# Antibody swaps against a bacterial GYD domain-containing protein

Target, a bacterial GYD domain-containing protein: MPAFITLVNFTDQGARSIKDSPERFEAYKALAEGLGVTVKSVHWTQGPYDLVLITEGPEEGAMLSALKMAQLGNVRTQTMRGYSASEMRGFVKKLG

Starting antibody Fv, with heavy (HC) and light (LC) chains each numbered sequentially: VH: QVQLVQSGAEVKKPGASVKVSCKASGYTFTDYVIHWVRQAPGQGLEWMGYINPEDGDTKYHQNFKDRVTMTRDTSISTAYMELSRLRSDDTAVYYCARAIAKSPEFEFFAYWGQGTTVTVSS VL: DIVMSQSPSSLSASVGDRVTITCKSSQSLYDSKFGLNFLAWYQQKPGKSPKLLIYWADIRKSGVPDRFSGSGSGTDFTLTISSLQPEDFATYYCQQAYDGVTFGQGTKLEIK

Structure prediction before any mutation:
Amino acid sequence: MPAFITLVNFTDQGARSIKDSPERFEAYKALAEGLGVTVKSVHWTQGPYDLVLITEGPEEGAMLSALKMAQLGNVRTQTMRGYSASEMRGFVKKLG
Amino acid sequence: QVQLVQSGAEVKKPGASVKVSCKASGYTFTDYVIHWVRQAPGQGLEWMGYINPEDGDTKYHQNFKDRVTMTRDTSISTAYMELSRLRSDDTAVYYCARAIAKSPEFEFFAYWGQGTTVTVSS
Amino acid sequence: DIVMSQSPSSLSASVGDRVTITCKSSQSLYDSKFGLNFLAWYQQKPGKSPKLLIYWADIRKSGVPDRFSGSGSGTDFTLTISSLQPEDFATYYCQQAYDGVTFGQGTKLEIK
């Protein structure tokens, strides 16, 4: 299953309504699960980002769930396609 | 994969009780509420209530409040719905269903049991 | 209880047709906290359990063919099947999850 690491910043709107952030995450999780995407972990963070997600699922489901959340205007995201150690060992074998 | 498997068809007389089981697999049973929905022949879907398997908390629709009891056994990942003082208009297919999300507020039913036919006739 | 009214009650159509089914709620299903409408659509074939097609009003569940789409907001919602297939003849239900759970009365889609 493809994995994704998503780095999240709140917009001004999202920050002003910060008290809703845990419930907004639960709505996102429900949306993602129906699209075949599992949330492996979520953390609200200190530093250059406000929240970090790790998800697994089909690329179409991951994109669609992200777009729906973006329409709400509370977050901006940067998403990285992740590879497990096992997947990485497979790539390394192909280097020769 | 999430699966809900219900007990078999029942034939009952008016005044009796029926207890339908719903065995869950493929997920952590205590993480999601189990809802019960029935459907009389040729009719639409009627929500009956839910049970939270974690603590046994229940909510019943007013139409069933005095006659329905929902329970669970977490050791075998099974929910139960018991309907007492049966009438002929309780003849229906009874479904258990699990919501798509853990939160009880997001009640979209992604997973359904196969249904249990209960026939009430004299 | 929030009342869900579907229209039409029954519909005859041919394979290849575009069909629409509407659902109206007695109060708004939009929750501004989430920016989402608490509305789902189900398909049910005779003798089978309901199957979730659309949730949050317009999100197609994984595995549902892309000819099914949902739209609408507030109190007025539509399910559209863009090119009807033989396997689509079934009964369709809308369902609200804003305050408790209620279903529409159903729309039976039959072959013409």
């Amino acid at each position: 299953m493809p994995a994704f690491i998503t780095l999240v910043n709140f917009t001004d709107q999202g920050a002003r309504s910060i008290k809703d952030s845990p419930e907004r995450f639960e709505a996102y999780k429900a949306l993602a699960e129906g699209l075949g995407v599992t949330v492996k972990s979520v953390h609200w963070t200190q530093g250059p980002y406000d929240l970090v997600l790790i998800t697994e699922g089909p690329e179409e489901g991951a994109m669609l769930s992200a777009l729906k959340m973006a329409q709400l205007g509370n977050v901006r995201t940067q998403t990285m396609r992740g590879y497990s150690a096992s997947e990485m060992r497979g790539f390394v074998k192909k280097l020769g | 994969q999430v699966q809900l498997v219900q007990s078999g068809a029942e034939v009952k007389k008016p005044g009796a009780s029926v207890k339908v089981s719903c065995k869950a697999s493929g997920y952590t049973f205590t993480d999601y509420v189990i809802h019960w929905v029935r459907q009389a022949p040729g009719q639409g879907l009627e929500w009956m209530g839910y049970i939270n398997p974690e603590d046994g908390d229940t909510k019943y629709h007013q139409n069933f409040k005095d006659r329905v009891t929902m329970t669970r056994d977490t050791s075998i990942s099974t929910a139960y719905m018991e309907l007492s003082r049966l009438r002929s208009d309780d003849t229906a297919v009874y479904y258990c269903a699990r919501a798509i999300a853990k939160s009880p507020e997001f009640e979209f039913f992604a997973y359904w049991g196969q249904g249990t036919t209960v026939t009430v006739s004299s | 209880d929030i009342v869900m009214s579907q229209s039409p009650s029954s519909l005859s159509a041919s394979v290849g047709d575009r069909v629409t089914i509407t659902c109206k709620s007695s109060q708004s299903l939009y929750d501004s906290k989430f920016g989402l409408n608490f509305l789902a659509w189900y398909q049910q074939k005779p003798g089978k359990s309901p199957k979730l097609l659309i949730y949050w009003a317009d999100i197609r569940k994984s595995g549902v063919p892309d000819r099914f789409s949902g739209s609408g907001s507030g109190t007025d919602f539509t399910l559209t099947i863009s090119s009807l297939q033989p396997e689509d003849f079934a009964t369709y239900y809308c369902q609200q999850a804003y305050d408790g759970v209620t279903f529409g009365q159903g729309t039976k889609l039959e072959i013409k």

All structures and binding outcomes here are computed predictions, not laboratory measurements.

## Variant 1: HC Arg98→Tyr/Ile100→Lys and LC Lys33→Ile/Trp56→Met

How do these swaps change binding?

Prediction: They erode it, so the starting design remains the template.

In the template, HC Arg98 grazes target Glu33, HC Ile100 rests on target Gly34, LC Lys33 meets target Asp20 and Glu23, and LC Trp56 covers target Leu31. The variant has no reliable pose, so its contacts cannot explain the loss.

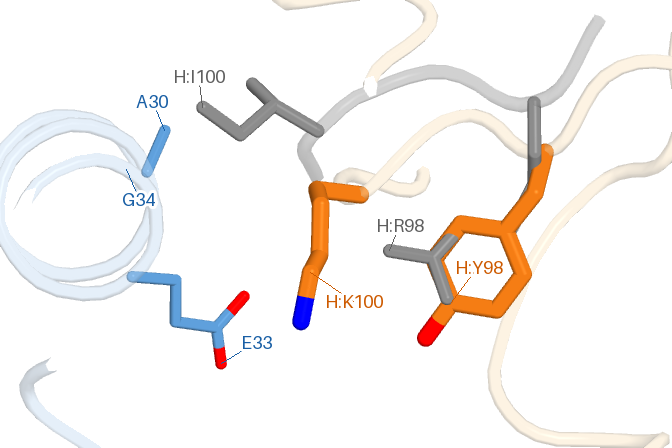
HC Ile100→Lys/Arg98→Tyr with target Ala30, Glu33 and Gly34, showing old side chains in gray, new ones in orange and target residues in blue. These views use one predicted model apiece and draw its polar contacts as dashes; some don't hold up in repeat predictions, and the text doesn't count them.

## Variant 2: LC Ser62→Asp

Does this variant outperform the template?

Prediction: No, binding is on par, and the template stays.

LC Ser62 makes a backbone-to-backbone hydrogen bond with target Gly34 and lies against target Leu35. Aspartate only brushes that glycine. The contacts do not explain why this costs nothing.

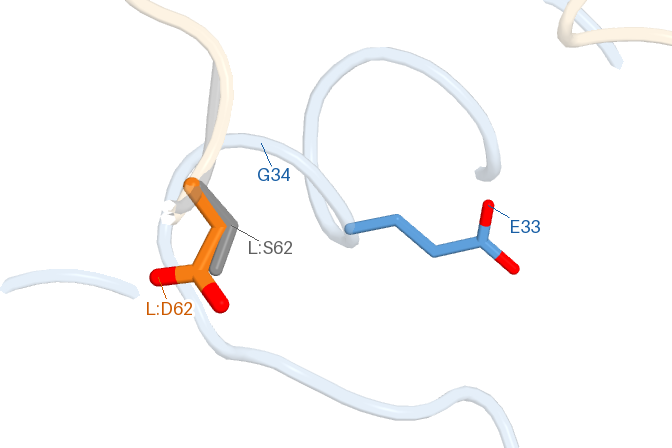
LC Ser62→Asp with target Glu33 and Gly34, the old binder overlaid on the new pose.

## Variant 3: LC Phe34→Leu/Gly35→Lys/Lys61→Asp/Ser62→Arg

Do these swaps do anything to binding?

Prediction: Yes, they weaken it greatly and are dropped.

Beforehand, LC Phe34 covers target Glu23, Arg24 and Ala27, LC Gly35 skims target Leu72, and LC Lys61 and Ser62 meet target Gly34. The variant cannot be placed confidently, leaving the cause open.

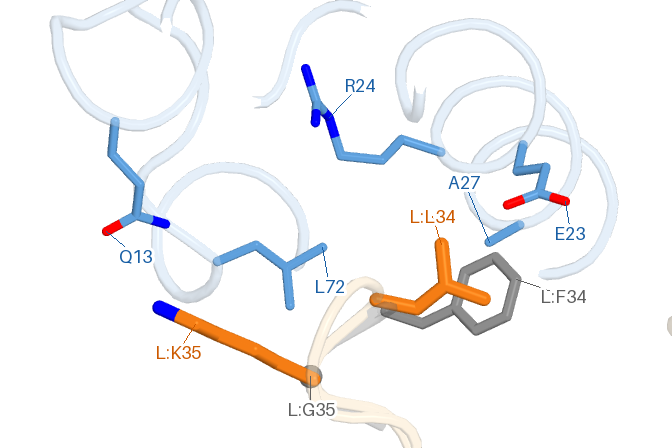
LC Phe34→Leu/Gly35→Lys with target Glu23, Arg24, Ala27 and Leu72.

## Variant 4: HC Lys102→Ser

Does binding survive this swap intact?

Prediction: Yes, and it improves, making this the new template.

HC Lys102, in CDR-H3, holds a positive charge near target Lys29. The small, neutral serine just grazes target Glu26, so the gain probably comes from removing repulsion and bulk.

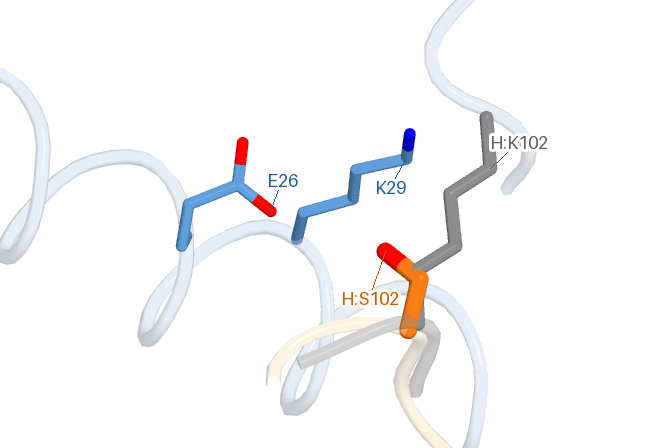
HC Lys102→Ser with target Glu26 and Lys29.

## Variant 5: HC Val33→Thr/Ile100→Leu and LC Leu36→Met/Ile59→Thr

What is the likely effect?

Prediction: Likely a gain in binding, and all four swaps join the template.

LC Thr59 keeps isoleucine's packing against target Leu31, Leu35 and Lys68, while its hydroxyl adds a hydrogen bond to that lysine. HC Leu100 still meets target Gly34, LC Met36 touches target Leu72 more lightly than leucine, and HC Thr33 has no stable contact. Elsewhere, HC Tyr32, HC Ser102 and LC Tyr55 gain hydrogen bonds. Better polar pairing may help, but no single swap can take the credit.

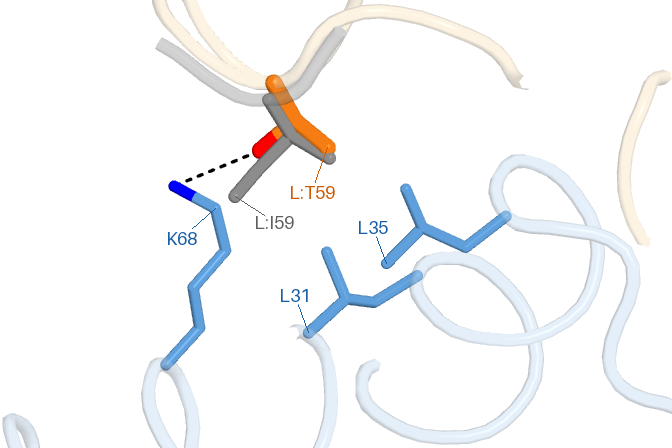
LC Ile59→Thr with target Leu31, Leu35 and Lys68.

## Variant 6: HC Ser102→Tyr and LC Phe34→Lys/Tyr55→Met/Arg60→Val

How does binding change?

Prediction: It erodes sharply, and the template stays.

Framework residue LC Tyr55 hydrogen-bonds to the backbone of target Leu31 and Leu35. Methionine, lacking the hydroxyl, keeps only the packing against target Gly34. HC Tyr102 loses serine's bond to target Lys29, and LC Val60 remains peripheral. LC Lys34 gains a salt bridge to target Glu23, but LC Lys33 loses its own, so little seems to offset the missing bonds.

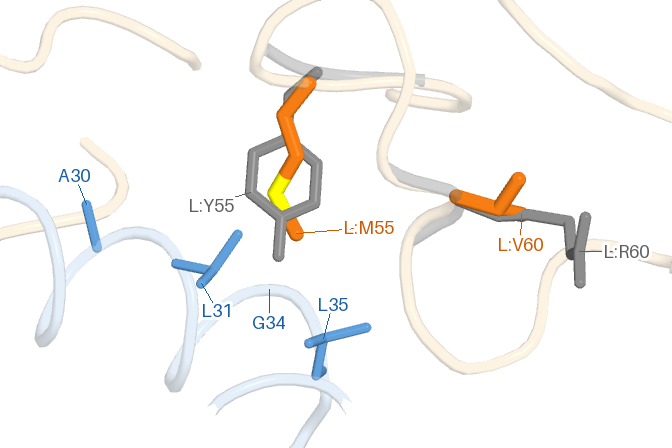
LC Tyr55→Met/Arg60→Val with target Ala30, Leu31, Gly34 and Leu35.

## Variant 7: LC Gly35→Tyr/Tyr55→Ser/Thr59→Glu/Ser62→Phe

Is it fair to say this variant outperforms the template?

Prediction: No, it falls far short and is set aside.

LC Ser55 loses tyrosine's hold on the target, and LC Glu59 gives up the hydrogen bond to target Lys68. The new rings add packing, LC Tyr35 against target Leu72 and LC Phe62 against target Gly36 and Pro58, but apparently cannot compensate.

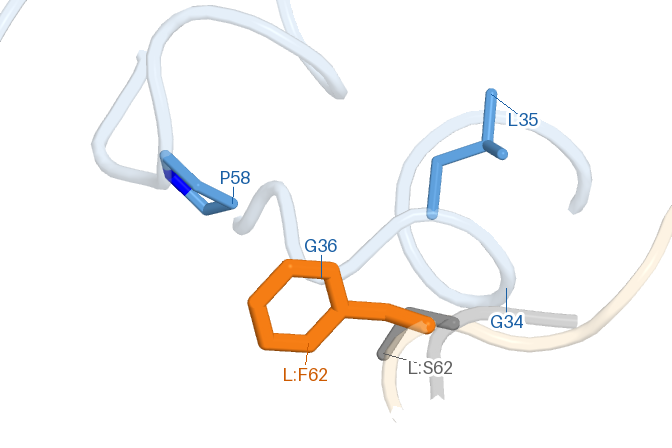
LC Ser62→Phe with target Gly34, Leu35, Gly36 and Pro58.

## Variant 8: HC Asp31→Lys/Asn52→Asp/Ser102→Arg and LC Thr59→Asn

Do these swaps affect binding at all?

Prediction: Yes, they weaken it, and the template stays.

LC Asn59 still bonds to target Lys68 but leaves target Leu31 and Leu35, perhaps for lack of threonine's methyl group. HC Arg102 trades the bond to target Lys29 for one from its backbone to target Glu26. The backbone of HC Lys31 picks up target Lys29, while HC Asp52 makes no lasting contact.

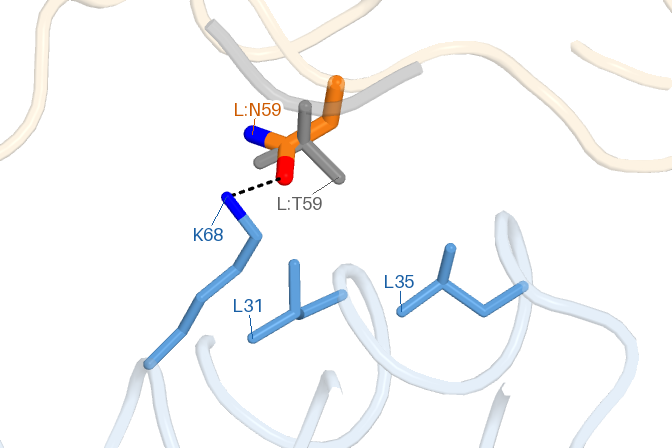
LC Thr59→Asn with target Leu31, Leu35 and Lys68.

## Variant 9: HC Ser102→Trp

Does binding come through this swap intact?

Prediction: No, it weakens, so serine stays.

Tryptophan leans on target Glu26 and gives up the hydrogen bond to target Lys29. HC Leu100 shifts off target Gly34, and HC Phe106 loses target Ala30. This lone swap suggests that bulk here disturbs how CDR-H3 sits on the helix.

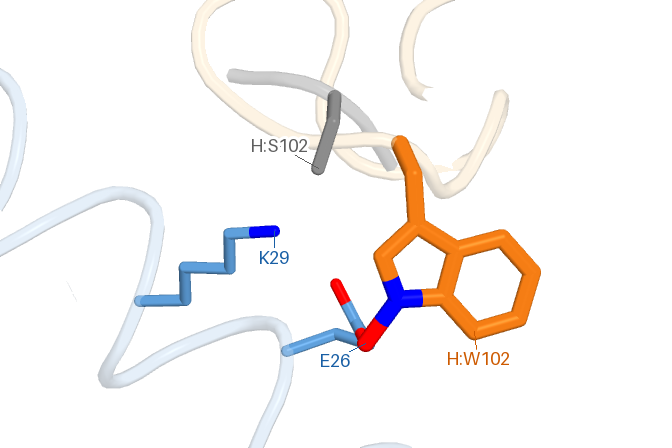
HC Ser102→Trp with target Glu26 and Lys29.

## Variant 10: HC Ser102→Glu and LC Phe34→Tyr/Met36→Glu/Ser62→Leu

What are these swaps likely to do?

Prediction: Likely reduce binding, so none is kept.

HC Glu102 forms a salt bridge with target Lys29 but also approaches target Glu33, so attraction may be offset by repulsion. LC Glu36 loses methionine's light touch on the nonpolar target Met69 and Leu72. LC Tyr34 and Leu62 preserve their predecessors' contacts.

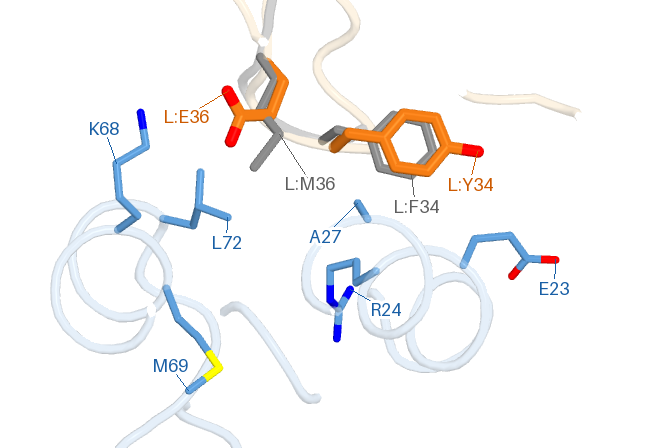
LC Phe34→Tyr/Met36→Glu with target Glu23, Ala27, Met69 and Leu72.

## Variant 11: HC Leu100→Ile/Glu105→Arg/Phe108→Tyr and LC Thr59→Asn

How does this combination change binding?

Prediction: It erodes binding severely, and the template stays.

HC Arg105 replaces a like-charge pairing with a salt bridge to target Glu23, which looks favorable. However, HC Ile100 moves from target Gly34 to Ala30 and Glu33, and LC Asn59 again leaves target Leu31 and Leu35. HC Tyr108 has no stable contact. These changes do not readily explain so large a loss.

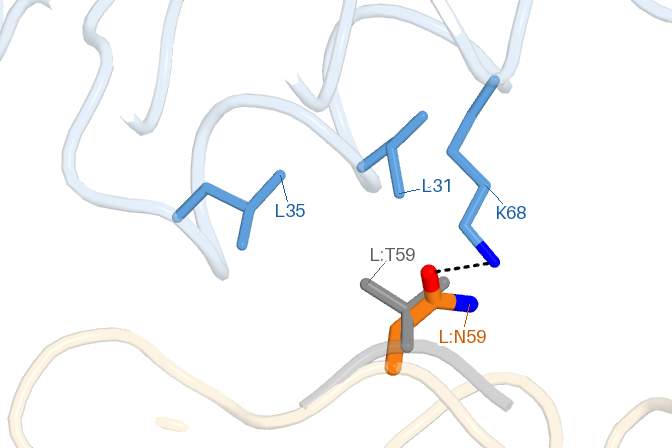
LC Thr59→Asn with target Leu31, Leu35 and Lys68.

## Variant 12: HC Glu54→Lys/Ser103→Asn/Glu107→Met and LC Lys61→Arg

Does this variant bind better than the template?

Prediction: Yes, it outperforms the template and replaces it.

Where HC Ser103 simply rests against target Glu26, asparagine's amide makes a hydrogen bond. HC Lys54 and Met107 have no steady contact, though removing two negative charges may suit this acidic helix. LC Arg61 only skims target Gly34. Elsewhere, LC Met36 gains target Ala27, while LC Lys33 loses its salt bridge and LC Thr59 its hydrogen bond. The individual contributions remain unresolved.

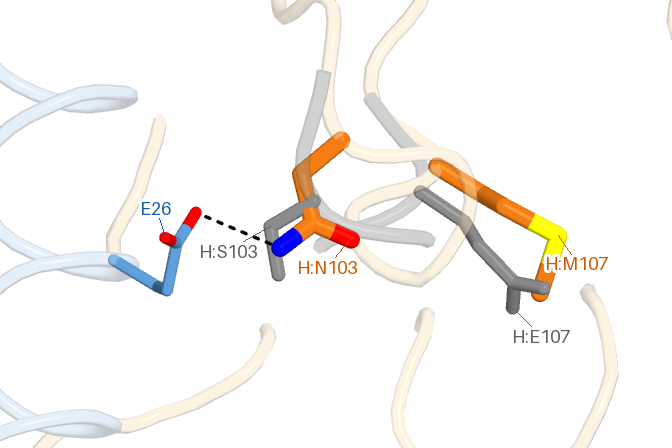
HC Ser103→Asn/Glu107→Met with target Glu26.

## Variant 13: HC Phe106→Trp

Does this swap do anything to binding?

Prediction: Yes, it weakens it greatly, so phenylalanine stays.

Both rings cover target Glu26, Ala27 and Ala30. With tryptophan, HC Asn103 loses its bond to target Glu26, although LC Lys33 regains its salt bridge to target Glu23. The larger ring may unsettle a close fit over the two small alanines.

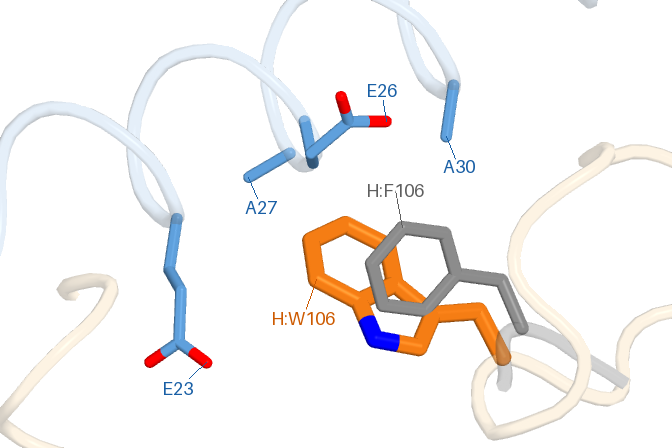
HC Phe106→Trp with target Glu23, Glu26, Ala27 and Ala30.

## Variant 14: HC Ser102→Arg/Asn103→Arg/Glu105→Gln and LC Arg60→Tyr

Does binding survive these swaps intact?

Prediction: No, it weakens sharply, and the template stays.

In this template, HC Ser102 bonds to target Glu33 through both backbone and side chain. Arginine makes a salt bridge there but brings positive charge near target Lys29. HC Arg103 exchanges the hydrogen bond to target Glu26 for a salt bridge to target Glu23. HC Gln105 and LC Tyr60 make little or no contact. Short, neutral partners seem better suited to this patch of mixed charge.

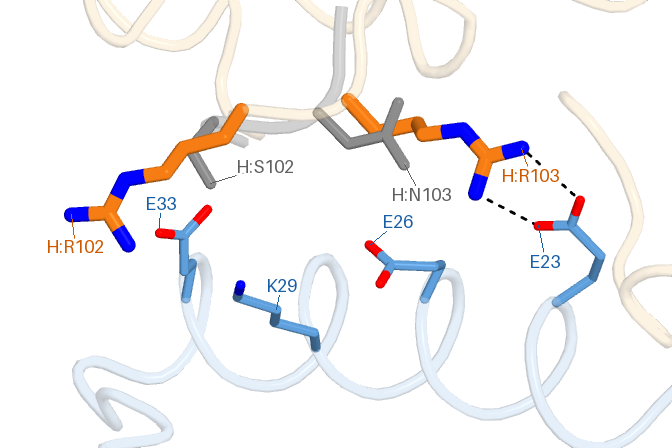
HC Ser102→Arg/Asn103→Arg with target Glu23, Glu26, Lys29 and Glu33.

## Variant 15: HC Ser102→Tyr/Asn103→Leu and LC Ser32→Tyr/Thr59→Ser

What effect is likely here?

Prediction: Likely a large loss in binding, so the swaps are dropped.

HC Tyr102 and Leu103 give up the hydrogen bonds to target Glu33 and Glu26, respectively, a plausible source of the loss. LC Ser59 also lacks threonine's packing against target Leu35, and LC Tyr32 loses a faint contact with target Asp20.

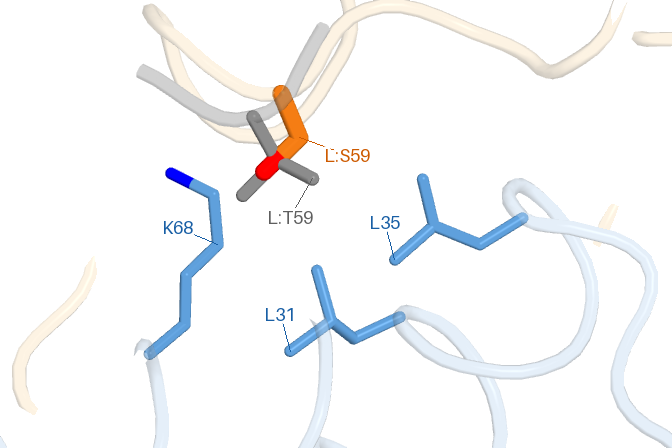
LC Thr59→Ser with target Leu31, Leu35 and Lys68.

## Variant 16: HC Leu100→His/Ser102→Pro and LC Phe34→Arg/Arg61→Gln

Briefly, how does binding respond?

Prediction: It erodes heavily, and the template stays.

HC Pro102 has neither a backbone NH nor a hydroxyl, and both bonds to target Glu33 disappear, as does the bond from HC Asn103 to target Glu26. HC His100 leaves target Gly34 to bond with the backbone of target Ala30, and LC Arg34 adds a salt bridge to target Glu23, apparently too little in return. LC Gln61 still grazes target Gly34.

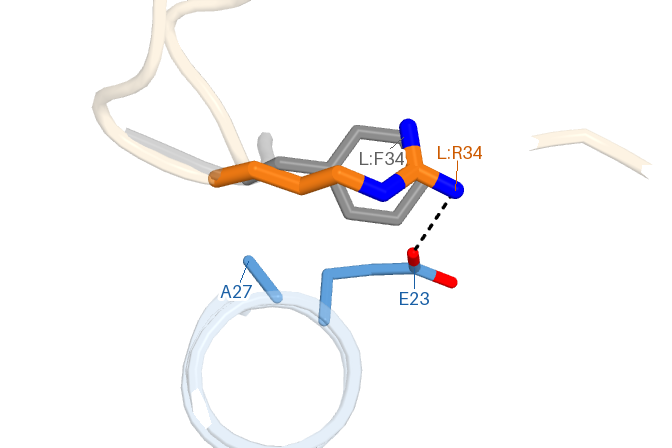
LC Phe34→Arg with target Glu23 and Ala27.

## Variant 17: HC Leu100→Asn/Asn103→Tyr and LC Phe34→Tyr/Met36→Trp

Is this variant a stronger binder than the template?

Prediction: No, it underperforms by a wide margin and is not kept.

LC Trp36 extends its packing beyond target Ala27 to Leu31, Met69 and Leu72, while LC Tyr34 keeps phenylalanine's contacts. HC Asn100 moves from target Gly34 to Ala30 and Glu33, and HC Tyr103 loses the hydrogen bond to target Glu26. The extra packing may not repay a disturbed CDR-H3.

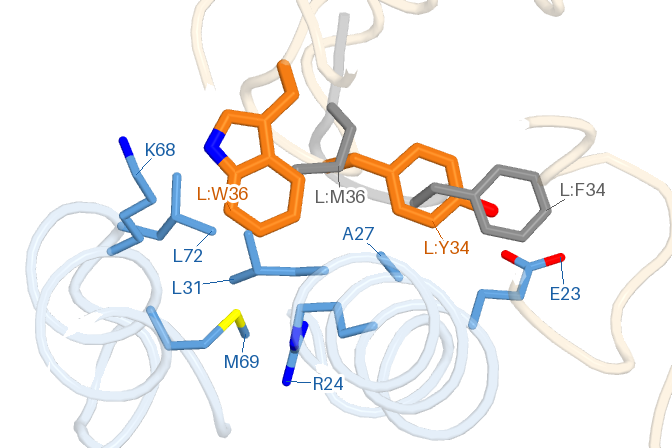
LC Met36→Trp/Phe34→Tyr with target Glu23, Ala27, Leu31, Met69 and Leu72.

## The final template

Variant 12, which includes the swaps from variants 4 and 5, is the best design and is predicted to bind far better than the start.

Its sequence: VH: QVQLVQSGAEVKKPGASVKVSCKASGYTFTDYTIHWVRQAPGQGLEWMGYINPKDGDTKYHQNFKDRVTMTRDTSISTAYMELSRLRSDDTAVYYCARALASNPEFMFFAYWGQGTTVTVSS VL: DIVMSQSPSSLSASVGDRVTITCKSSQSLYDSKFGMNFLAWYQQKPGKSPKLLIYWADTRRSGVPDRFSGSGSGTDFTLTISSLQPEDFATYYCQQAYDGVTFGQGTKLEIK

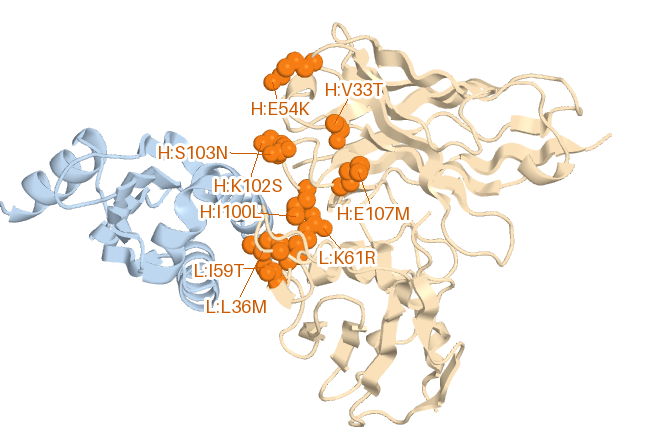
The final complex, with the target pale blue, the binder pale orange and side chains that differ from the start as orange spheres.

## What this target wants from a binder

Along the charged helix face of target Glu26, Lys29 and Glu33, the predictions favor compact, neutral hydrogen-bonding residues. HC Ser102 is the best supported, while HC Asn103 arrives only in a group. Over target Ala27 and Ala30, they strongly prefer HC Phe106 to tryptophan.

Around target Leu31, Gly34 and Leu35, the favored design uses nonpolar packing from HC Leu100, LC Trp56 and LC Thr59, plus the ring and hydroxyl of LC Tyr55. LC Phe34 covers target Glu23 and Ala27, and LC Asp58 pairs with target Lys68, though none of these residues is tested alone. LC Ser62 bonds through its backbone and can give way to aspartate.

The predictions argue against bulk or charge at HC position 102 and, less directly, against replacing LC Tyr55 or losing the bond from HC Asn103. Extra salt bridges and larger rings repeatedly fail to improve predicted binding when existing hydrogen bonds and packing are lost in exchange.